Target, a bacterial YlxR domain-containing protein: MKVKKIPLRMCTGCMEMKPKKELIRVVRSQDGEVSMDLTGKKSGRGAYICKDIECLEKAFKTKRLSRNLDAVIDEEIYNRLREEIINE

Starting binder, an antibody Fv: VH: QVQLQQSGPRLVRPSQTLSLTCAISGDSISNEDNDWSWIRQSPSRGLEWLGRTYNNDGWNNDYAVSVKSRITVNPDTSRNQFTLQLNSVTPEDTALYYCARKTISLYTPLPFYFDYWGQGTLVTVSS VL: QSALTQPASVSGSPGQSITISCTGTSSLIENNDFINWYQQHPDKAPKVLLYEVSKRASGVSSRFSGSKSGNTASLTISGLQAEDQADYHCSSAAKNGQIVFGGGTKLTVL

Predicted complex (target, then binder):
Amino acid sequence: MKVKKIPLRMCTGCMEMKPKKELIRVVRSQDGEVSMDLTGKKSGRGAYICKDIECLEKAFKTKRLSRNLDAVIDEEIYNRLREEIINE
Amino acid sequence: QVQLQQSGPRLVRPSQTLSLTCAISGDSISNEDNDWSWIRQSPSRGLEWLGRTYNNDGWNNDYAVSVKSRITVNPDTSRNQFTLQLNSVTPEDTALYYCARKTISLYTPLPFYFDYWGQGTLVTVSS
Amino acid sequence: QSALTQPASVSGSPGQSITISCTGTSSLIENNDFINWYQQHPDKAPKVLLYEVSKRASGVSSRFSGSKSGNTASLTISGLQAEDQADYHCSSAAKNGQIVFGGGTKLTVL
């Protein structure tokens, strides 16, 4: 029986490689909408962050989130994502 | 070394479909760190990004608003290439067409710009 | 008509400094860090010079520098040389995953 490798992704906030299951995927859809992908099934460009408001803030302020999503993330979008993390 | 090699017809009649192919060597089309674009250039409009395909936890596309209703960009993983289909062409679609790679990083911080381009294909749309 | 406006042409003599402008909306320029500059010689594909406003791509001379102020991004070439004669294009990442290029600037070295 083979042990399956756990896929790793980089958190765009802290820049550390972590198991994908420990991260939240943020997606920019083809329509340009940015939202959390809680199911892993949303279509679009994805970036990963720790389940931690501090990592979201770092990813936003350093512009890494915008870079990885190939999208402009303004404060309105950031605040909405912040609320989504809190309510999860 | 990454190379992008274009192929396809140089003359297309109005109302038909423009089809071009971009073959990739030195990289995989499935590489999640990159996306794959078509860009065209004409004297009247300059460089114009048309659309891209990419594998980011599944295959996806983004298309320029100006051509969104007429464009399809498809990966062909078995041949390590991607295609442009532009339907219902008019003489306004006459241009020099490029394919290009843009690096995004899911794993390392890499610069975001078009780093490799095909050689260009001049397509004329004319009766 | 591009959403990013560049002068159609600029000229300078060897040794001089020249600046090429790229003007757009606040969303494309002032509030946007993803502004790139590409150089294109005749019959060649574009080649990146600068990304993220002012960062030089690998192998690009320090004679090329970039900045922005308000709704205008600028490419400056100091110590102008004959081989700098080319077309120059700015680009910006727009909302909805769109990429916008400027109309291009032909630089003539006299």
């Amino acid at each position: 029986m083979k042990v399956k490798k756990i896929p790793l992704r980089m958190c765009t906030g802290c820049m550390e490689m972590k198991p994908k299951k420990e991260l939240i995927r943020v997606v920019r859809s083809q329509d340009g909408e940015v939202s959390m992908d809680l199911t892993g099934k949303k279509s679009g460009r994805g970036a990963y962050i720790c389940k931690d408001i501090e990592c979201l803030e770092k990813a936003f302020k350093t512009k890494r989130l915008s870079r990885n999503l190939d999208a402009v993330i303004d404060e309105e979008i950031y605040n909405r994502l912040r609320e989504e993390i809190i309510n999860e | 070394q990454v190379q992008l090699q274009q192929s396809g017809p140089r003359l297309v009649r109005p109302s038909q479909t423009l089809s071009l192919t971009c073959a990739i060597s030195g990289d995989s089309i499935s590489n999640e760190d990159n996306d794959w674009s078509w860009i065209r250039q004409s004297p009247s409009r300059g460089l114009e990004w048309l659309g891209r395909t990419y594998n980011n936890d599944g295959w996806n596309n983004d298309y320029a608003v100006s051509v969104k209703s007429r464009i399809t960009v498809n990966p062909d993983t078995s041949r390590n290439q991607f295609t442009l289909q532009l339907n219902s062409v008019t003489p306004e679609d006459t241009a020099l067409y490029y394919c290009a790679r843009k690096t995004i990083s899911l794993y390392t911080p890499l610069p975001f710009y078009f780093d490799y381009w095909g050689q260009g294909t001049l397509v004329t749309v004319s009766s | 008509q591009s959403a990013l406006t560049q002068p159609a042409s600029v000229s300078g003599s060897p040794g001089q400094s020249i600046t090429i402008s790229c003007t757009g909306t606040s969303s494309l320029i002032e509030n946007n860090d993803f502004i790139n500059w590409y150089q294109q010689h005749p019959d060649k594909a574009p080649k990146v010079l600068l990304y993220e406003v002012s960062k030089r791509a690998s192998g690009v001379s320090s004679r090329f520098s970039g900045s922005k102020s308000g709704n205008t991004a600028s490419l400056t070439i100091s110590g102008l040389q004959a081989e700098d004669q080319a077309d120059y294009h700015c680009s910006s990442a727009a909302k909805n995953g769109q990429i916008v290029f400027g109309g291009g600037t032909k630089l003539t070295v006299l």

The site on the target was rich in positive charge, with Arg9, Arg25, Arg28 and Arg45 on strands, Arg67 on a helix and Lys63 in a loop. The loops also supplied Gln30, Gly44 and the acidic Asp70. Binder residues below carry H: for the heavy chain or L: for the light chain, and target residues have no prefix. Numbering runs sequentially along each chain and follows no antibody scheme.

None of these binders was made or tested, so every structure and binding effect is a prediction. Each variant was compared with the parent sequence, meaning the best design up to that point.

In silico, changing asparagine L:96 to glycine left affinity about where it was. The asparagine, in CDR-L3, had rested against Asp31, while glycine only grazed Arg28, Gln30 and Gly32. Elsewhere, H:Tyr107 picked up packing on Met17. The side chain appeared dispensable in this setting, and the parent sequence stayed.

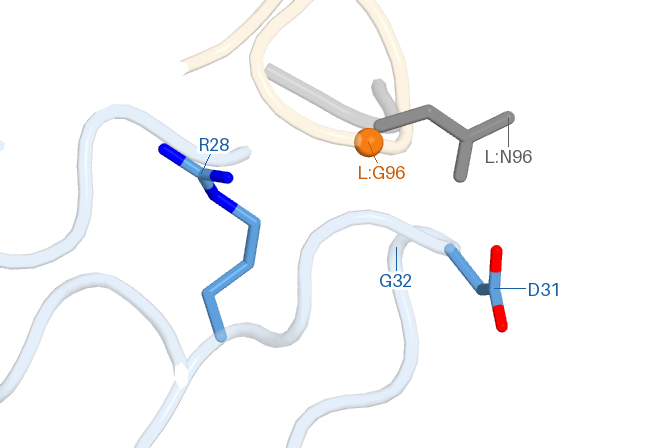
Asparagine L:96 to glycine, with the old side chain in gray, the new residue in orange and the target's Arg28, Asp31 and Gly32 in blue. The close-ups each come from a single predicted structure, whose polar contacts are dashed; only those that persist from model to model count as bonds in the text.

Predicted binding strength for the variant combining asparagine H:60 to serine with isoleucine H:104 to phenylalanine was level with the parent sequence. Serine kept the contacts with Gly44 and traded a hydrogen bond to Gln30 for one to Ser43. Phenylalanine lay against Arg45 as isoleucine had, and H:Lys68 gained a salt bridge to Asp31. The replacements seemed to do much the same jobs, and neither was kept.

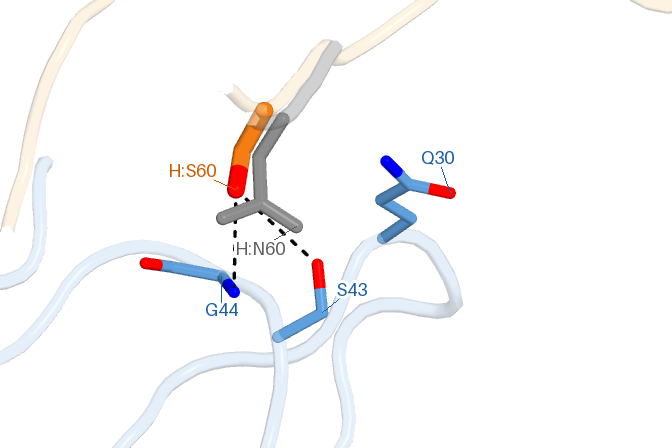
Asparagine H:60 to serine, beside the target's Gln30, Ser43 and Gly44.

The mutation of aspartate L:33 to isoleucine gave a binder predicted to be looser than the parent sequence. This CDR-L1 aspartate had packed against Lys63 and formed a salt bridge with it. With isoleucine, the complex could not be modelled reliably. A hydrocarbon side chain cannot pair with lysine's charge, which was a plausible cause, and the aspartate stayed.

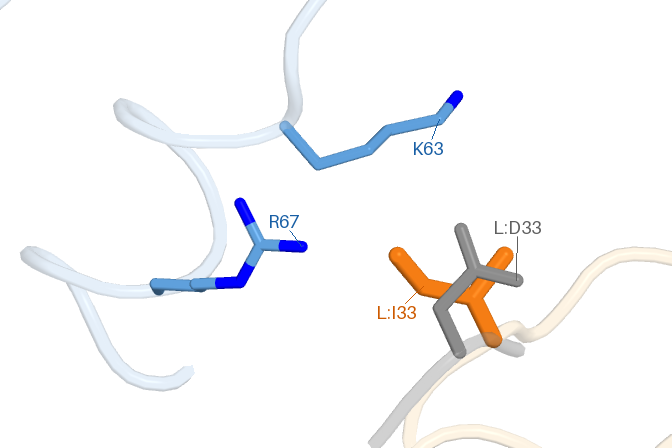
Aspartate L:33 to isoleucine, with the target's Lys63 and Arg67.

Changing serine H:105 to glycine raised the computed affinity. The serine, in CDR-H3, had made no lasting contact, and glycine itself only brushed Arg67 and Asn68. Its neighbours did more: H:Ile104 and H:Leu110 gained backbone hydrogen bonds to Arg67, and H:Tyr107 settled on Met17. Arg67 lost its salt bridge to L:Glu52 but also escaped the like charge of L:Lys55. Glycine's backbone freedom may have let the loop fit the helix better. This variant became the parent sequence.

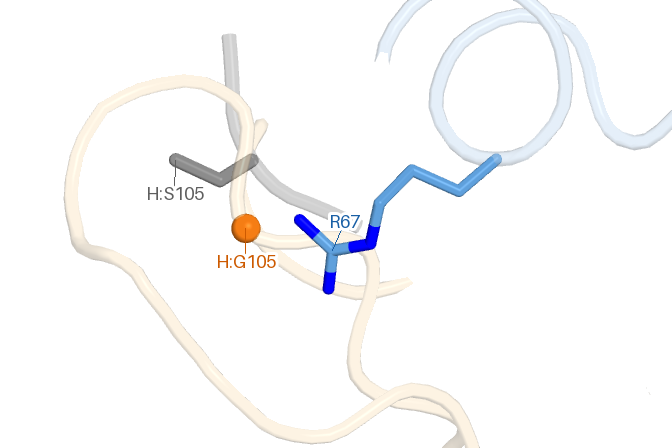
Serine H:105 to glycine, near the target's Arg67.

For the aspartate H:57 to lysine variant, predicted binding strength fell far below that of the parent sequence. The aspartate, in CDR-H2, had formed salt bridges with Arg9 and Arg25 and a hydrogen bond with Tyr48. No trustworthy binding pose emerged for the variant, probably because lysine brought a positive charge to an already positive patch. It was dropped.

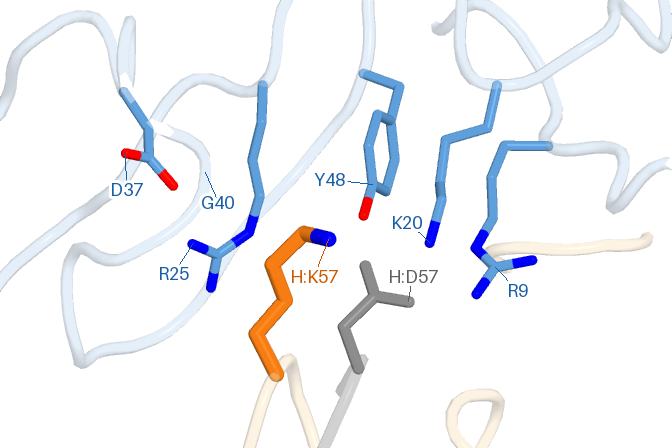
Aspartate H:57 to lysine, among target residues including Arg9, Lys20, Arg25 and Tyr48.

Asparagine H:56 to threonine was evaluated together with asparagine H:60 to leucine, and the result was a far looser binder by prediction. H:Asn56 had hydrogen bonded to Arg25 and the Gly46 backbone, while H:Asn60 had bonded to Gln30 and lain against Ser43 and Gly44. The variant could not be placed on the target with confidence and was discarded. Branched replacements may have fitted this polar stretch poorly, though neither could be blamed alone.

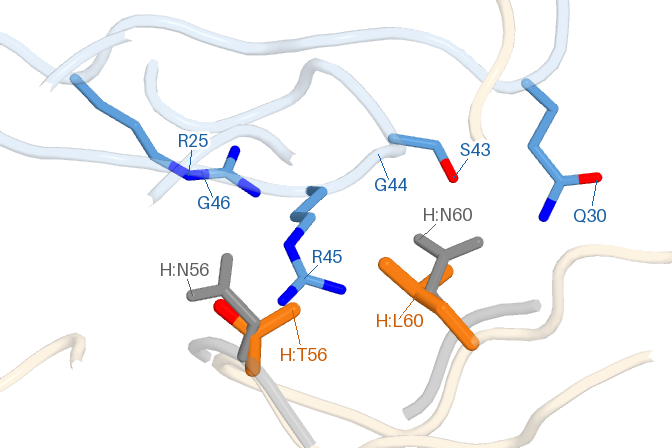
Asparagine H:56 to threonine and asparagine H:60 to leucine, with the target's Arg25, Gln30 and Ser43 through Gly46.

In the calculations, serine L:27 to threonine made no real difference to affinity. Neither residue at this CDR-L1 position held a contact with the target, so the extra methyl group presumably had nothing to act on. The parent sequence was unchanged.

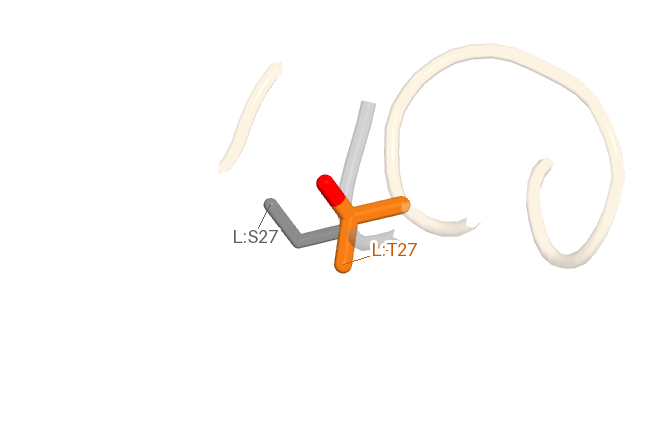
Serine L:27 to threonine, with no target residue close enough to draw.

Modelled binding strength for tyrosine H:54 to arginine plus asparagine H:56 to serine was lower than for the parent sequence. The tyrosine had packed against Gly44 and Arg45 and bonded to the Arg45 backbone. Arginine found hydrogen bonds to Asn68 but put its charge beside Arg45, while serine retained only the bond to the Gly46 backbone. Arg45 switched its salt bridge from H:Asp35 to H:Asp62, and H:Asp57 lost Arg25. Repulsion, the shorter side chain at H:56, or both could have been responsible, and the pair was set aside.

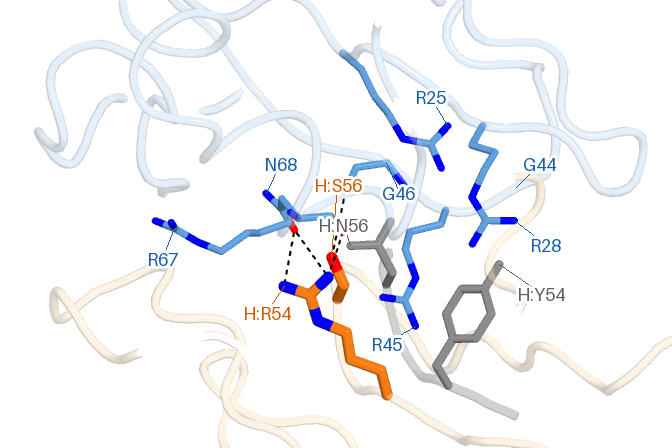
Tyrosine H:54 to arginine and asparagine H:56 to serine, with target residues including Arg25, Arg45, Gly46 and Asn68.

With asparagine H:61 changed to histidine, the binder was predicted to be about as tight as the parent sequence. Asparagine had hardly reached Gln30, whereas histidine packed against it and hydrogen bonded to it. Next door, H:Asn60 lost its packing on Gly44, which may have offset the added contacts. The mutation was not carried forward.

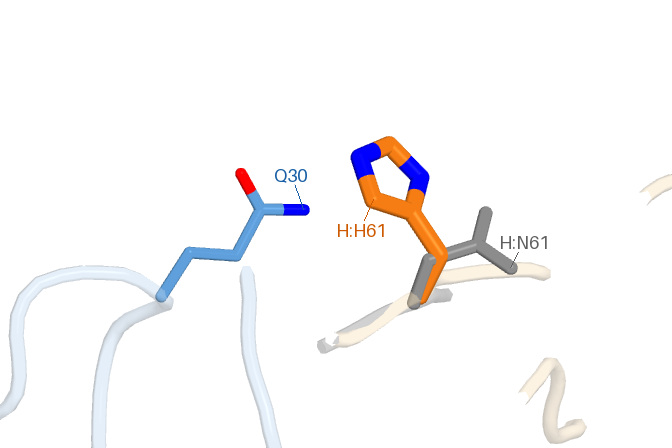
Asparagine H:61 to histidine, next to the target's Gln30.

In silico, asparagine H:60 to tyrosine together with lysine L:95 to asparagine raised affinity. The tyrosine lay against Gly44, giving up the hydrogen bond to Gln30. At L:95, a faint contact with Val72 and Asp74 became a faint one with Asp70. The neighbouring L:Ala94 gained packing and a backbone hydrogen bond to Asp70, although the salt bridges from H:Lys102 to Asp70 and from H:Asp57 to Arg25 were lost.

An aromatic ring can sit well over the exposed backbone of a glycine, and CDR-L3 may also have seated better, but this variant could not separate those effects. Both mutations entered the parent sequence.

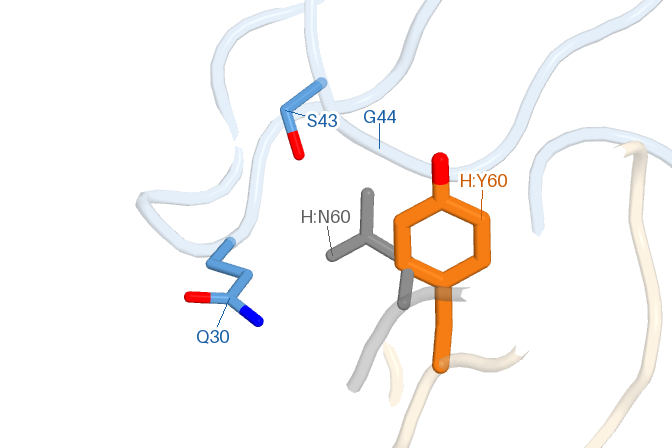
Asparagine H:60 to tyrosine, with the target's Gln30, Ser43 and Gly44.

On this new background, predicted binding strength for asparagine L:96 to glycine was far lower than for the parent sequence. The asparagine had by now come to rest on Gly32, with its backbone hydrogen bonded to that of Asp70. Glycine made only glancing contacts, and the backbone bonds from L:Ala94 to Asp70 and from H:Gly105 to Arg67 also disappeared. A mutation that had been neutral earlier was now rejected, perhaps because the loop had acquired a fit that extra flexibility disturbed.

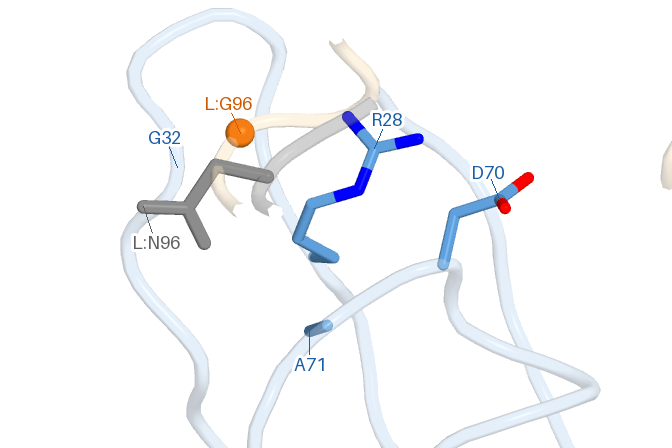
Asparagine L:96 to glycine, with the target's Arg28, Gly32, Asp70 and Ala71.

Reverting asparagine L:95 to lysine produced a binder expected to be far looser than the parent sequence. Direct contacts explained little, since asparagine had only skimmed Asp70 and lysine only skimmed Val72. Elsewhere, H:Gly105 lost its backbone bond to Arg67, and regained salt bridges to Lys20 and Asp70 did not make up the loss. The reversion suggested that L:Asn95 mattered alongside H:Tyr60, possibly through loop positioning. The asparagine stayed.

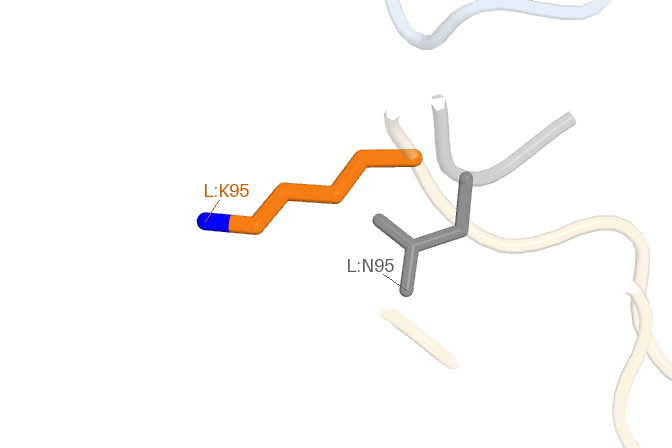
Asparagine L:95 to lysine, with no target residue near enough to appear.

Changing alanine L:93 to leucine increased the computed affinity. Alanine had scarcely reached Asp70, but the longer leucine extended from CDR-L3 across Asp70, Ala71 and Val72. H:Phe112 also packed on Asp70, and the salt bridges from H:Lys102 to Asp70 and from L:Glu52 to Arg67 returned, while H:Gly105 lost its bond to Arg67. Leucine probably filled space against a partly nonpolar loop that alanine had left uncovered. This variant became the parent sequence.

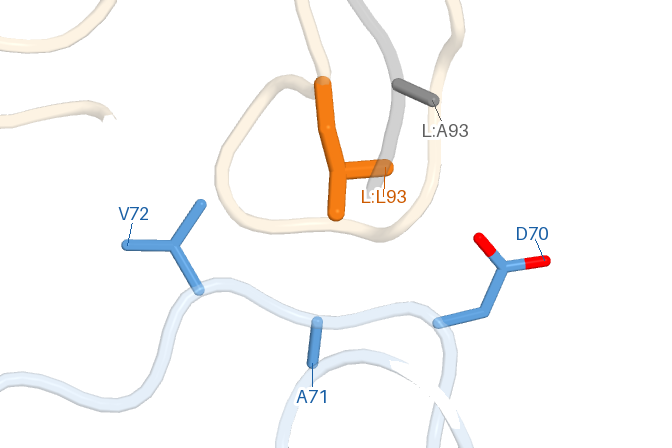
Alanine L:93 to leucine, with the target's Asp70, Ala71 and Val72.

For tyrosine H:107 to lysine combined with alanine L:94 to tryptophan, modelled binding strength was lower than for the parent sequence. The tyrosine ring had rested on Met10 and Met17, whereas lysine made only slight contact with Met10. Neither residue at L:94 engaged the target steadily. Methionines pack well with aromatic rings, so losing the ring was the likelier cause, though an indirect effect of the bulky tryptophan remained possible. Neither mutation was kept.

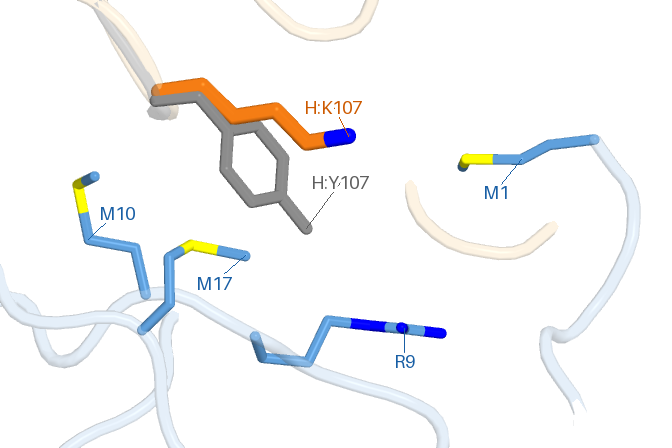
Tyrosine H:107 to lysine, with the target's Met1, Arg9, Met10 and Met17.

Asparagine L:95 to lysine was evaluated again, now with L:Leu93 present, and the binder was predicted to be as tight as the parent sequence. Neither side chain held on to the target, and L:Asn96 gained packing on Gly32. The leucine may have anchored the loop well enough to make L:95 less important. The parent sequence kept its asparagine.

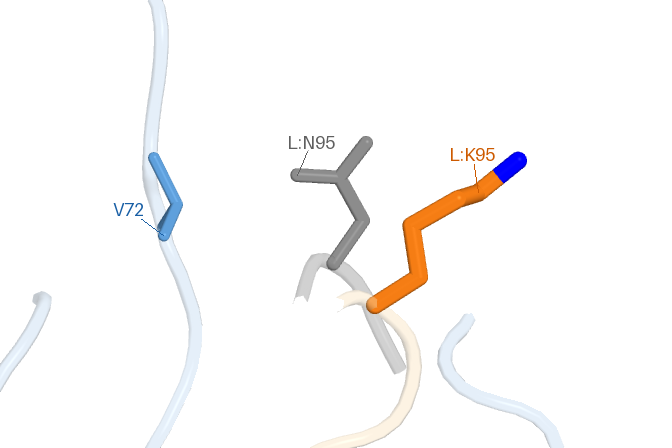
Asparagine L:95 to lysine, near the target's Val72.

In silico, aspartate L:33 to threonine lowered affinity. The salt bridge and packing with Lys63 dwindled to a marginal touch. Polar threonine and nonpolar isoleucine had now both fallen short here, which pointed to the negative charge as the useful feature. The aspartate was retained.

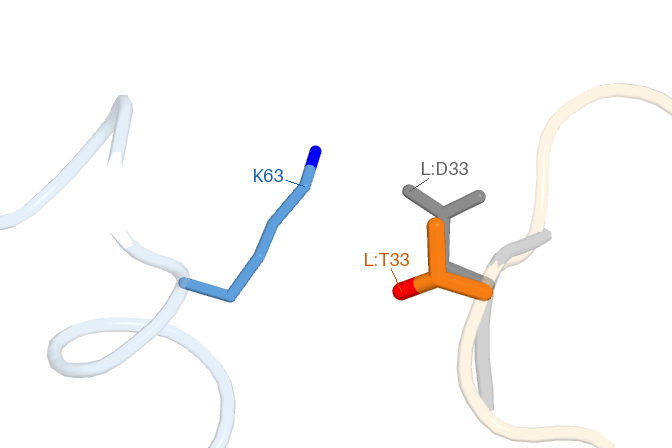
Aspartate L:33 to threonine, beside the target's Lys63.

Predicted binding strength for the tyrosine H:54 to phenylalanine variant was level with the parent sequence. Phenylalanine lost the hydrogen bond to the Arg45 backbone but still packed against that residue. The ring therefore seemed to matter more than the hydroxyl, and the parent sequence stayed as it was.

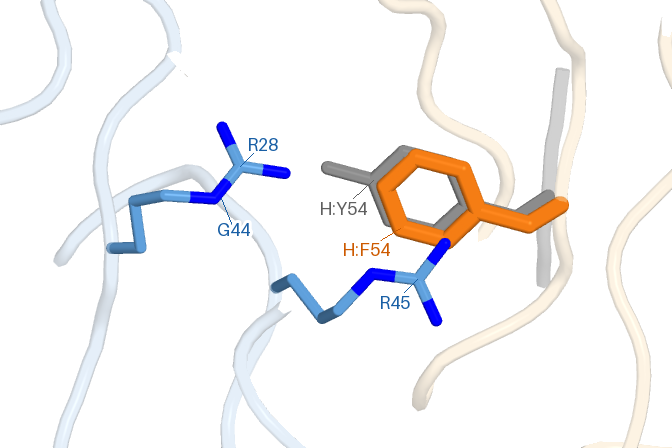
Tyrosine H:54 to phenylalanine, with the target's Arg28, Gly44 and Arg45.

The best design overall carried serine H:105 to glycine, asparagine H:60 to tyrosine, lysine L:95 to asparagine and alanine L:93 to leucine. It was predicted to bind far better than the starting design, and its interface was modelled with confidence.

Its sequence: VH: QVQLQQSGPRLVRPSQTLSLTCAISGDSISNEDNDWSWIRQSPSRGLEWLGRTYNNDGWYNDYAVSVKSRITVNPDTSRNQFTLQLNSVTPEDTALYYCARKTIGLYTPLPFYFDYWGQGTLVTVSS VL: QSALTQPASVSGSPGQSITISCTGTSSLIENNDFINWYQQHPDKAPKVLLYEVSKRASGVSSRFSGSKSGNTASLTISGLQAEDQADYHCSSLANNGQIVFGGGTKLTVL

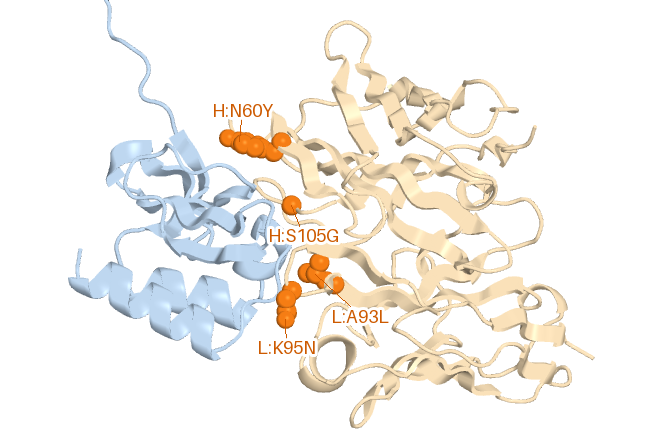
The whole final complex, with the target in pale blue, the binder in pale orange and the side chains that differ from the start as orange spheres.

Taken together, the predictions favored a binder that met this basic surface with acidic side chains. The clearest cases were H:Asp57, facing Arg9 and Tyr48, and L:Asp33, facing Lys63. In the final model, H:Asp35, H:Asp62 and L:Glu52 also paired with Arg45, Arg28 and Arg67 respectively, while H:Arg52 and H:Lys102 paired with Asp70, although none of those positions was varied.

Around those charges, the predictions favored close packing: an aromatic ring at H:54 against Arg45, leucine at L:93 across Asp70 to Val72 and, on the weaker evidence of paired mutations, tyrosines at H:60 over Gly44 and at H:107 against the methionines. Loop shape appeared to count too, with glycine preferred at H:105 beside the helix. Asparagine was the safest choice at L:95 and L:96, where the cost of a change depended on the surrounding sequence.

The changes to avoid, by these predictions, were removing the charge at L:33 and placing a positive charge among the target's arginines, at H:57 and probably at H:54. Replacing H:Asn56 on the Gly46 backbone also looked risky, though it was only ever changed alongside another residue.